# Fitting a nanobody to a PepSY domain

The face of a β-sheet poses a chemical problem: its greasy side chains favor burial, while the charged and polar groups among them need water or a partner. Here the sheet belongs to a PepSY domain-containing protein from Thermoplasma, and the binder is a nanobody. All structures and outcomes below are model predictions, so experiments might show something different.

Target: MERDEAISKITDDLKKRYSDLKFIGADSLKHDDTLKEYSIIVKYKVRNEDRATVYYFDESGKILRHFNL

Starting nanobody: QVQLVESGGGSVQAGGSLRLSCAASGNTSRIGTMGWFRQGPGKEREGVASILRTFGYPYYTDSVKGRFTISQDNAKNTIYLQMNSLKPEDTAMYFCAGTLPGLHGGLDVAFYVYWGRGTQVTVSS

Predicted starting complex, target first:
Amino acid sequence: MERDEAISKITDDLKKRYSDLKFIGADSLKHDDTLKEYSIIVKYKVRNEDRATVYYFDESGKILRHFNL
Amino acid sequence: QVQLVESGGGSVQAGGSLRLSCAASGNTSRIGTMGWFRQGPGKEREGVASILRTFGYPYYTDSVKGRFTISQDNAKNTIYLQMNSLKPEDTAMYFCAGTLPGLHGGLDVAFYVYWGRGTQVTVSS
């Protein structure tokens, strides 16, 4: 999975929940060899409030879970 | 087999400082988020600060913001809590804790499965 692919999937997922989303940026894509998962933090605004969320993906690029930071 | 060992507790006067350390040993790849929890007499255990180790992302409860700083040294598998401007209400047993991998955890005690035995912090007026 590539970083740009992850950001695109996360942006699509966030836009399903927030109509007023403004994407700000993301950290490096990380891989965990034990879990066989990718993870990345994205930063964005909703209703002019800064937010950060960590997303987790399986190795096929399917979103597994996410947590607001 | 994960072990968390706290150190650095003690007694100080109000306004003083202490630095807590928590060294993780064993299979540390099985630890996700690490953090500090505290429990005062007759109170429930509450989250103080945590750090998402993969990203170095810190989180603090409101009552310690600006006074406490969580940090990590990944080479030593250790997290720290620098506690400044201590108040009597900070008196508690402080526990180091960790989640399973792939969890954020935040300050929610329910996500934490690895626990140290605690180190006492006593702040006198």
């Amino acid at each position: 999975m590539e970083r740009d692919e992850a950001i695109s999937k996360i942006t699509d997922d966030l836009k399903k929940r927030y109509s007023d989303l403004k994407f700000i940026g993301a950290d490096s894509l990380k891989h965990d060899d034990t879990l066989k998962e990718y993870s990345i933090i994205v930063k964005y605004k909703v209703r002019n409030e800064d937010r950060a969320t960590v997303y987790y993906f399986d190795e096929s690029g399917k979103i597994l879970r996410h947590f607001n930071l | 087999q994960v072990q968390l060992v706290e150190s650095g507790g003690g007694s100080v006067q109000a306004g003083g400082s202490l630095r807590l350390s928590c060294a993780a040993s064993g299979n540390t790849s099985r630890i996700g988020t690490m953090g500090w929890f505290r429990q005062g007499p007759g109170k429930e255990r509450e989250g103080v600060a945590s750090i998402l180790r993969t990203f170095g992302y810190p989180y603090y409860t409101d009552s310690v913001k600006g006074r406490f700083t969580i940090s990590q040294d990944n080479a030593k598998n250790t997290i720290y809590l620098q506690m400044n401007s201590l108040k009597p209400e900070d008196t508690a047993m402080y526990f180091c804790a960790g989640t399973l991998p792939g969890l954020h955890g935040g300050l929610d005690v329910a996500f934490y499965v690895y626990w140290g035995r605690g180190t006492q912090v006593t702040v006198s007026s």

Residues are numbered sequentially along each chain, not by an antibody scheme. Every mutation is in the binder, and each round is built on and compared with the running best, initially the starting design.

The binder's CDR2 loop sets F55 against target D27, K30, S39, I40, I41 and V54. Its CDR3 loop reaches target L35, R65, F67 and L69.

## CDR2 and the patch around target S39

Problem, round 1. Is the binder with R30->K/F55->Y predicted to be weaker or stronger?

Solution. Weaker. Binder R30, in CDR1, only grazes target T34, whereas F55 sits well within the interface. The variant has no reliable pose. Tyrosine's added hydroxyl may crowd the site, but the two mutations cannot be separated.

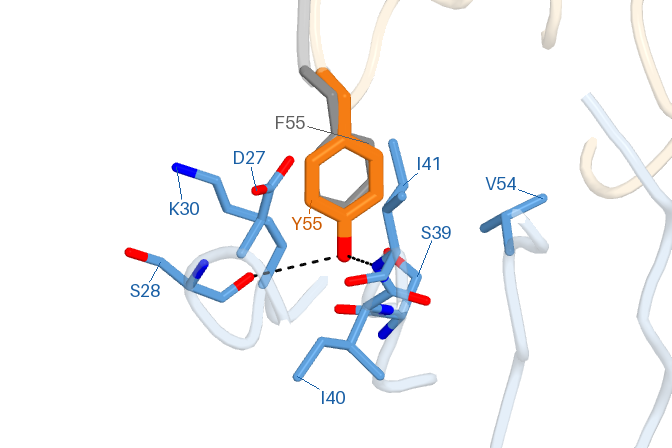
F55->Y near target D27, K30, S39 and I41, with the old side chain gray, the new one orange and target residues blue. Dashes in these pictures mark polar contacts in a single prediction; the text goes by what most predictions agree on, which may be fewer bonds.

Problem, round 2. Rate F55->H/V109->L as a change to predicted binding.

Solution. Beneficial, most likely, and both are carried forward. Histidine keeps most of phenylalanine's packing and adds hydrogen bonds to target D27 and S39, although its contact with target V54 goes and binder T54 loosens from target K30. Position 109, in CDR3, makes no steady contact either way. The polar ring is the likelier cause, though it is not isolated.

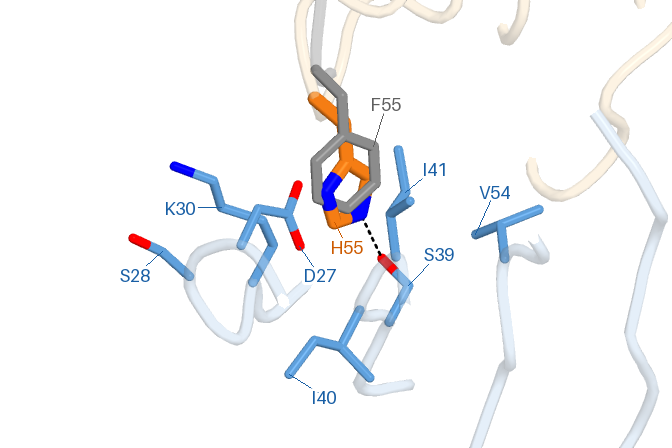
F55->H among target D27, K30, S39, I40 and I41.

Problem, round 3. How does H55->K alter modelled recognition of the target?

Solution. Recognition worsens greatly, and the binder finds no dependable placement. Lysine could in principle pair with target D27, but it gives up the flat ring and brings a positive charge close to target K30.

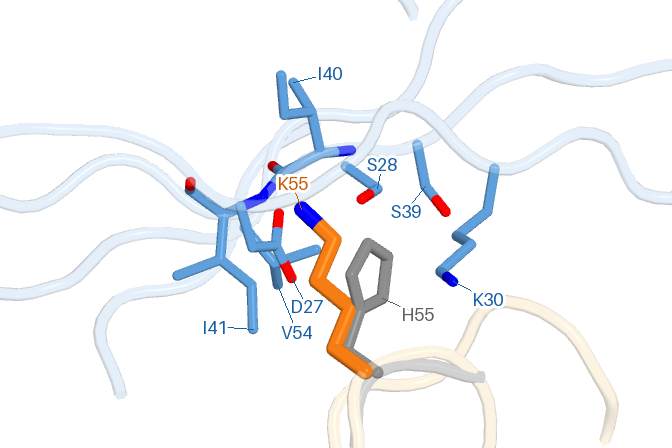
H55->K laid onto the earlier design's pose, near target D27, K30 and S39.

Problem, round 4. What does T54->L do to the binder's predicted affinity?

Solution. It raises it greatly, giving a new running best. Threonine only brushes target K30 and S39, while leucine packs against K30, probably along the lysine's hydrocarbon stem. The gain comes even though binder H55 loses its hydrogen bond to target D27, and binder L52 and Y57 lose contact with target V54 and A52, respectively.

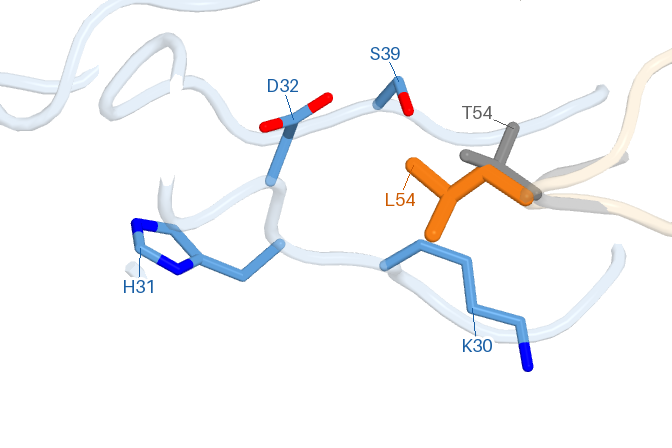
T54->L beside target K30, H31, D32 and S39.

Problem, round 5. What would you expect H55->Y to do to binding strength, if anything?

Solution. Probably weaken it a great deal. Histidine packs against target K30, I40 and I41 and hydrogen-bonds to S39; with tyrosine, no trustworthy pose emerges. The longer side chain may not fit, which would also agree with round 1.

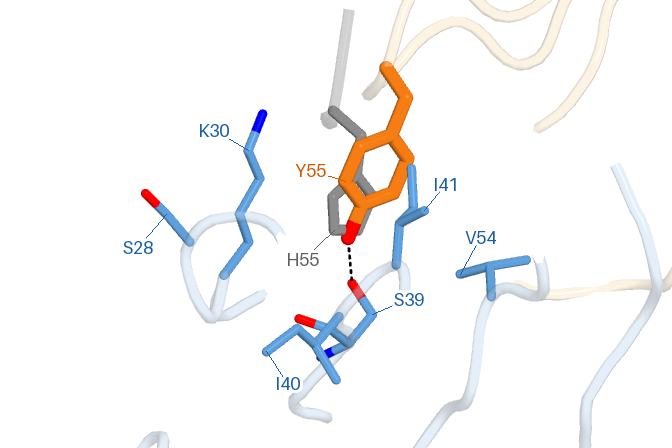
H55->Y near target K30, S39, I40 and I41.

## CDR3 and the target's C-terminal end

Problem, round 6. Weaker or stronger in the model: the binder with H104->Y?

Solution. Stronger, so Y104 stays. Both rings lie against target F67 and L69, and the larger one plausibly covers this hydrophobic pair better. Elsewhere, binder L52 regains target V54, while binder Y59 leaves target L69.

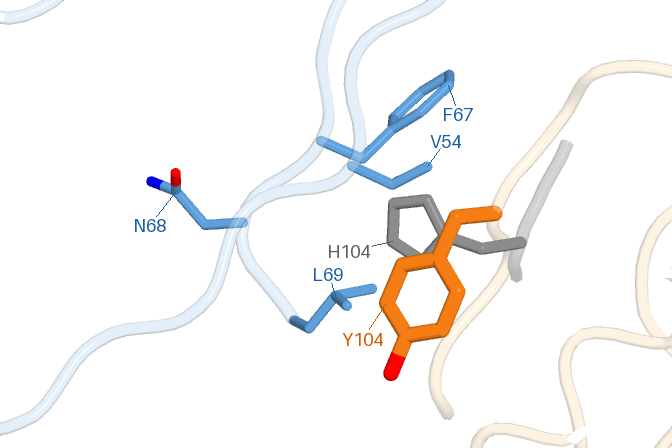
H104->Y beside target F67, N68 and L69.

Problem, round 7. Rate the expected effect of Y57->G/G102->A on binding.

Solution. Very harmful, most likely, with no settled pose. The first mutation removes a CDR2 ring resting on target I41 and L69. The second adds a methyl group where the binder's backbone hydrogen-bonds to target R65. Either could be responsible.

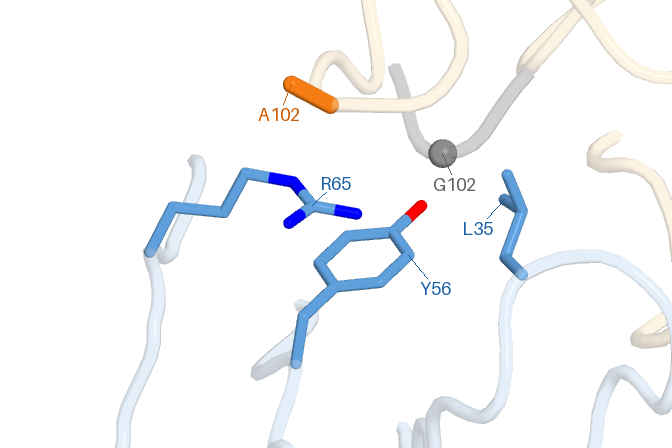
G102->A near target L35, Y56 and R65.

Problem, round 8. How does G102->V/Y104->F alter predicted recognition?

Solution. Recognition worsens sharply. Valine keeps the backbone hydrogen bond to target R65 and also packs against that residue, while phenylalanine still covers target F67 and L69. The contacts do not explain the loss. Loop strain from the branched valine is one possibility, and the missing tyrosine hydroxyl is another.

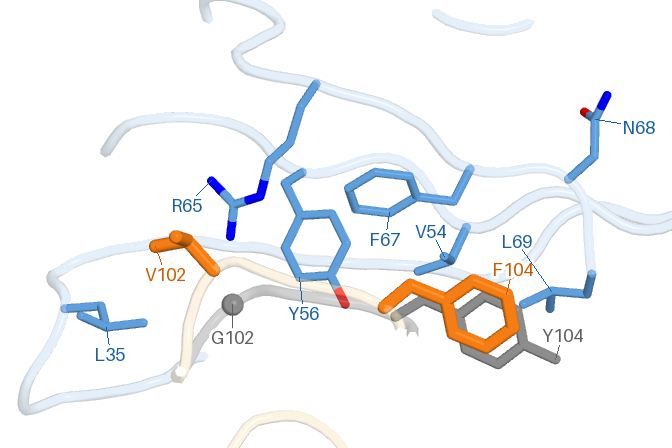
G102->V/Y104->F with target R65, F67 and L69.

## CDR2 along target K30 and I41

Problem, round 9. What does H55->N/Y57->V/Y104->N do to computed affinity?

Solution. It lowers it severely, and the complex cannot be placed with confidence. The binder loses its rings at the target's S39 patch, at I41 and at F67. The smaller replacements presumably cover too little surface, but no one mutation can be blamed.

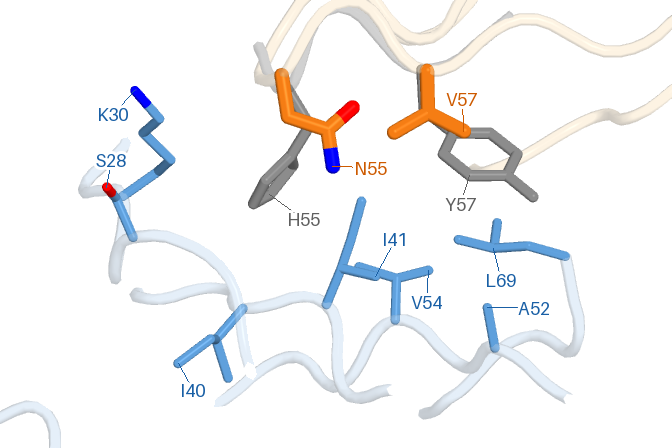
H55->N/Y57->V laid onto the earlier design's pose, near target K30, I41 and L69.

Problem, round 10. What effect on binding strength would you expect from H55->W?

Solution. Probably a large weakening. Tryptophan spreads onto target D27 and S28, and the backbone of binder L54 gains a hydrogen bond to target K30. However, the hydrogen bond to target S39 disappears and binder Y57 comes off target I41. The bulky ring seems to displace useful interactions.

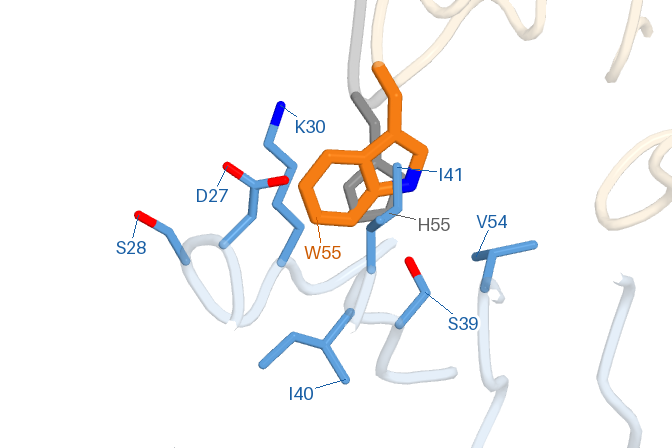
H55->W among target D27, S28, K30, S39 and I41.

Problem, round 11. Is the binder with L54->E modelled as weaker or stronger?

Solution. Much weaker. Glutamate might seem a natural partner for target K30, but no salt bridge appears. It hydrogen-bonds to target Y56 instead, and leucine's packing on K30 is lost. Together with round 4, this suggests that the position needs hydrophobic surface.

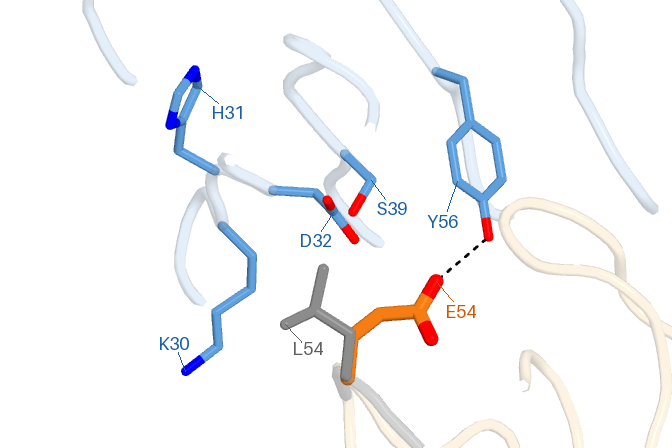
L54->E near target K30, D32, S39 and Y56.

## CDR3 between target L35 and R65

Problem, round 12. Rate P101->R for its effect on predicted binding.

Solution. Neutral, most likely, so proline stays. Arginine preserves proline's contact with target L35, reaches T34 and forms a salt bridge with D32. The cost of ordering a flexible chain and removing water from its charge may cancel these gains.

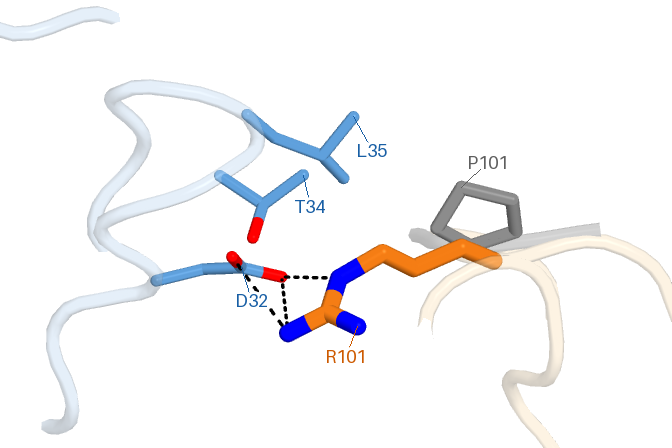
P101->R beside target D32, T34 and L35.

Problem, round 13. How does G102->L change recognition in the model?

Solution. Recognition worsens. Leucine leans on target R65, but the backbone hydrogen bond to it is lost. Binder P101 also leaves target L35, while binder L52 picks up target L69. This single mutation suggests that the loop sits best without a side chain here, consistent with rounds 7 and 8.

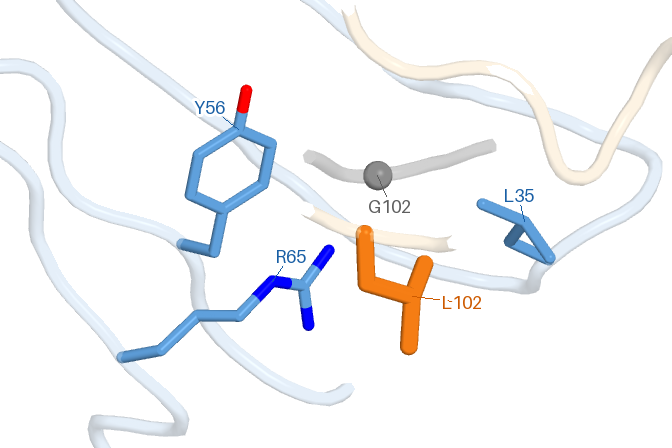
G102->L near target L35, Y56 and R65.

Problem, round 14. What does P101->W/Y104->W do to expected affinity?

Solution. It lowers it greatly. Binder W101 has no lasting contact where proline touched target L35, while W104 stays on target F67 and L69. New contacts from binder H55 to target D27 and from binder L103 to target F67 do not compensate. This pair alone cannot show which tryptophan is costly.

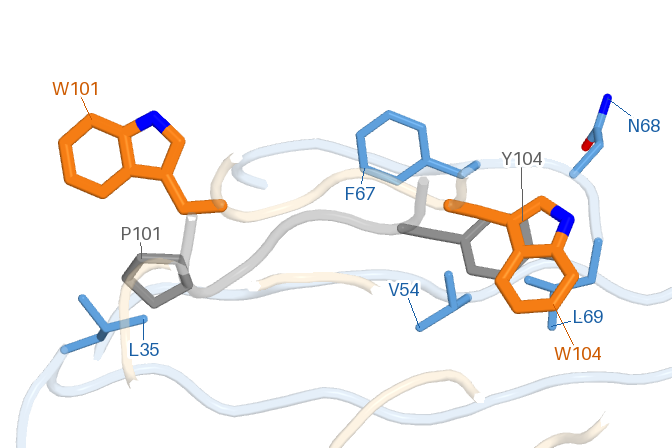
P101->W/Y104->W with target L35, F67 and L69.

## CDR2 beside target I41 and L69

Problem, round 15. What would you expect Y57->E to do to binding strength, if anything?

Solution. Probably nothing much, and tyrosine is retained. Glutamate still touches target I41 but gives up L69, while binder H55 recovers its hydrogen bond to target D27. These changes may offset each other, and a ring at position 57 appears not to be essential.

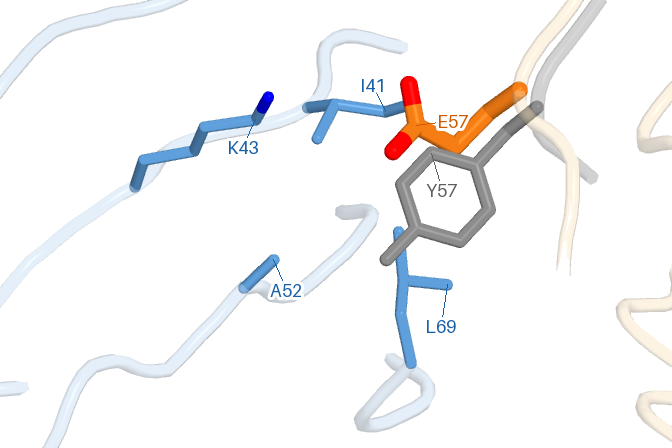
Y57->E near target I41, K43, A52 and L69.

Problem, round 16. Weaker or stronger, by prediction: the binder with L52->I/Y57->W/T99->S?

Solution. Stronger, and all three join the running best. Tryptophan keeps target I41 and L69 and extends to K43 and A52. Binder position 52 shifts from target V54 to L69, and binder H55 hydrogen-bonds to target D27. Position 99, in CDR3, has no steady contact before or after. Broader packing is a plausible cause, but the credit belongs to the set.

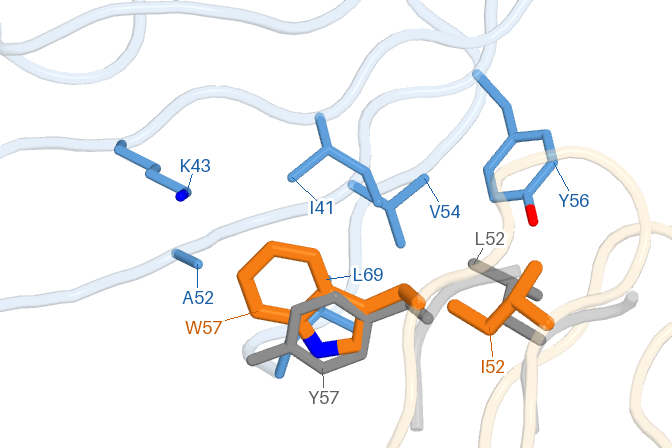
L52->I/Y57->W among target I41, K43, A52, V54 and L69.

## CDR3 at the target's L35 loop

Problem, round 17. Rate P101->W alone as a change to computed binding.

Solution. Very harmful, most likely. Tryptophan touches target L35 as proline does, but binder S29, in CDR1, loses its hydrogen bond to target T34. Since flexible arginine is tolerated here, a broad, rigid ring may be hard to accommodate, which could also account for round 14.

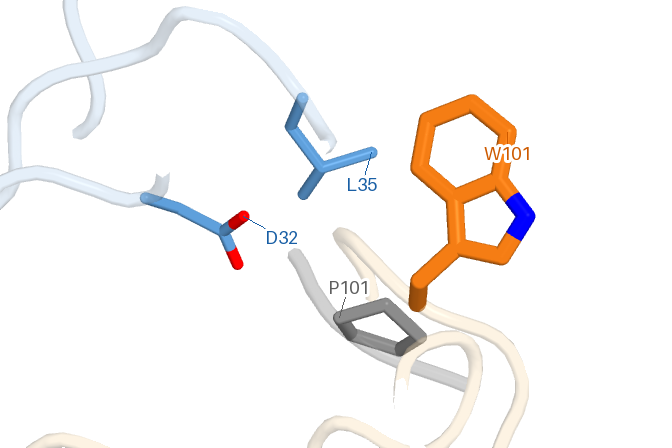
P101->W beside target D32 and L35.

Problem, round 18. How does P101->L/G102->Y alter predicted recognition?

Solution. Recognition worsens greatly, and no convincing pose is found. The mutations replace both the proline on target L35 and the glycine bonded to target R65. Round 13 casts suspicion on bulk at position 102, but leucine at 101 is untested alone.

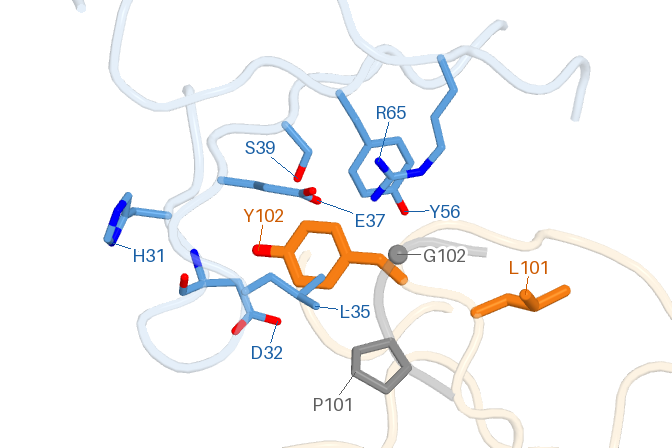
P101->L/G102->Y laid onto the earlier design's pose, near target D32, L35, Y56 and R65.

## What this target wants

The overall best comes from round 16 and carries L52->I/T54->L/F55->H/Y57->W/T99->S/H104->Y/V109->L. It is predicted to bind far better than the start, with a confidently modelled interface.

Final nanobody: QVQLVESGGGSVQAGGSLRLSCAASGNTSRIGTMGWFRQGPGKEREGVASIIRLHGWPYYTDSVKGRFTISQDNAKNTIYLQMNSLKPEDTAMYFCAGSLPGLYGGLDLAFYVYWGRGTQVTVSS

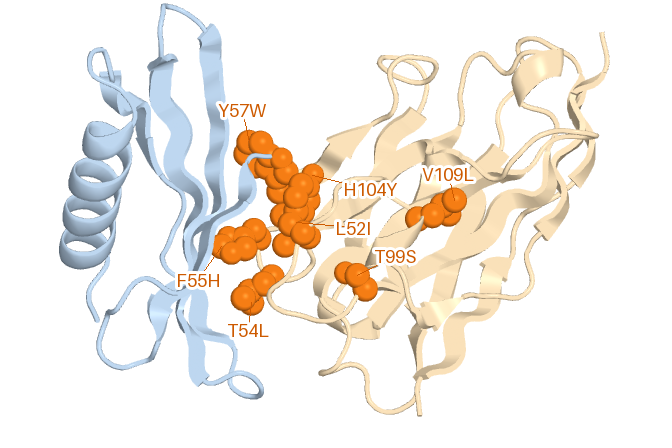
The whole final complex, with the target pale blue, the binder pale orange and side chains that differ from the start as orange spheres.

In CDR2, the predictions favor hydrophobic leucine at 54 against target K30, and a compact polar ring, histidine, at 55, where it packs on target K30, I40 and I41 and hydrogen-bonds to S39 and D27. Position 57 is more permissive. Tryptophan there spans target I41, K43, A52 and L69, with binder I52 also on L69, though neither is tested alone.

In CDR3, they favor proline at 101 on target L35, with arginine about as good, glycine at 102 with its backbone bonded to target R65, and tyrosine at 104 over target F67 and L69. From CDR1, binder S29 adds a hydrogen bond to target T34.

The predictions argue against glutamate at 54, lysine or larger rings at 55, tryptophan at 101 and added bulk at 102. On this surface, an extra contact or salt bridge does not by itself improve predicted binding, and a new side chain has to be judged by what it displaces as well as by what it touches.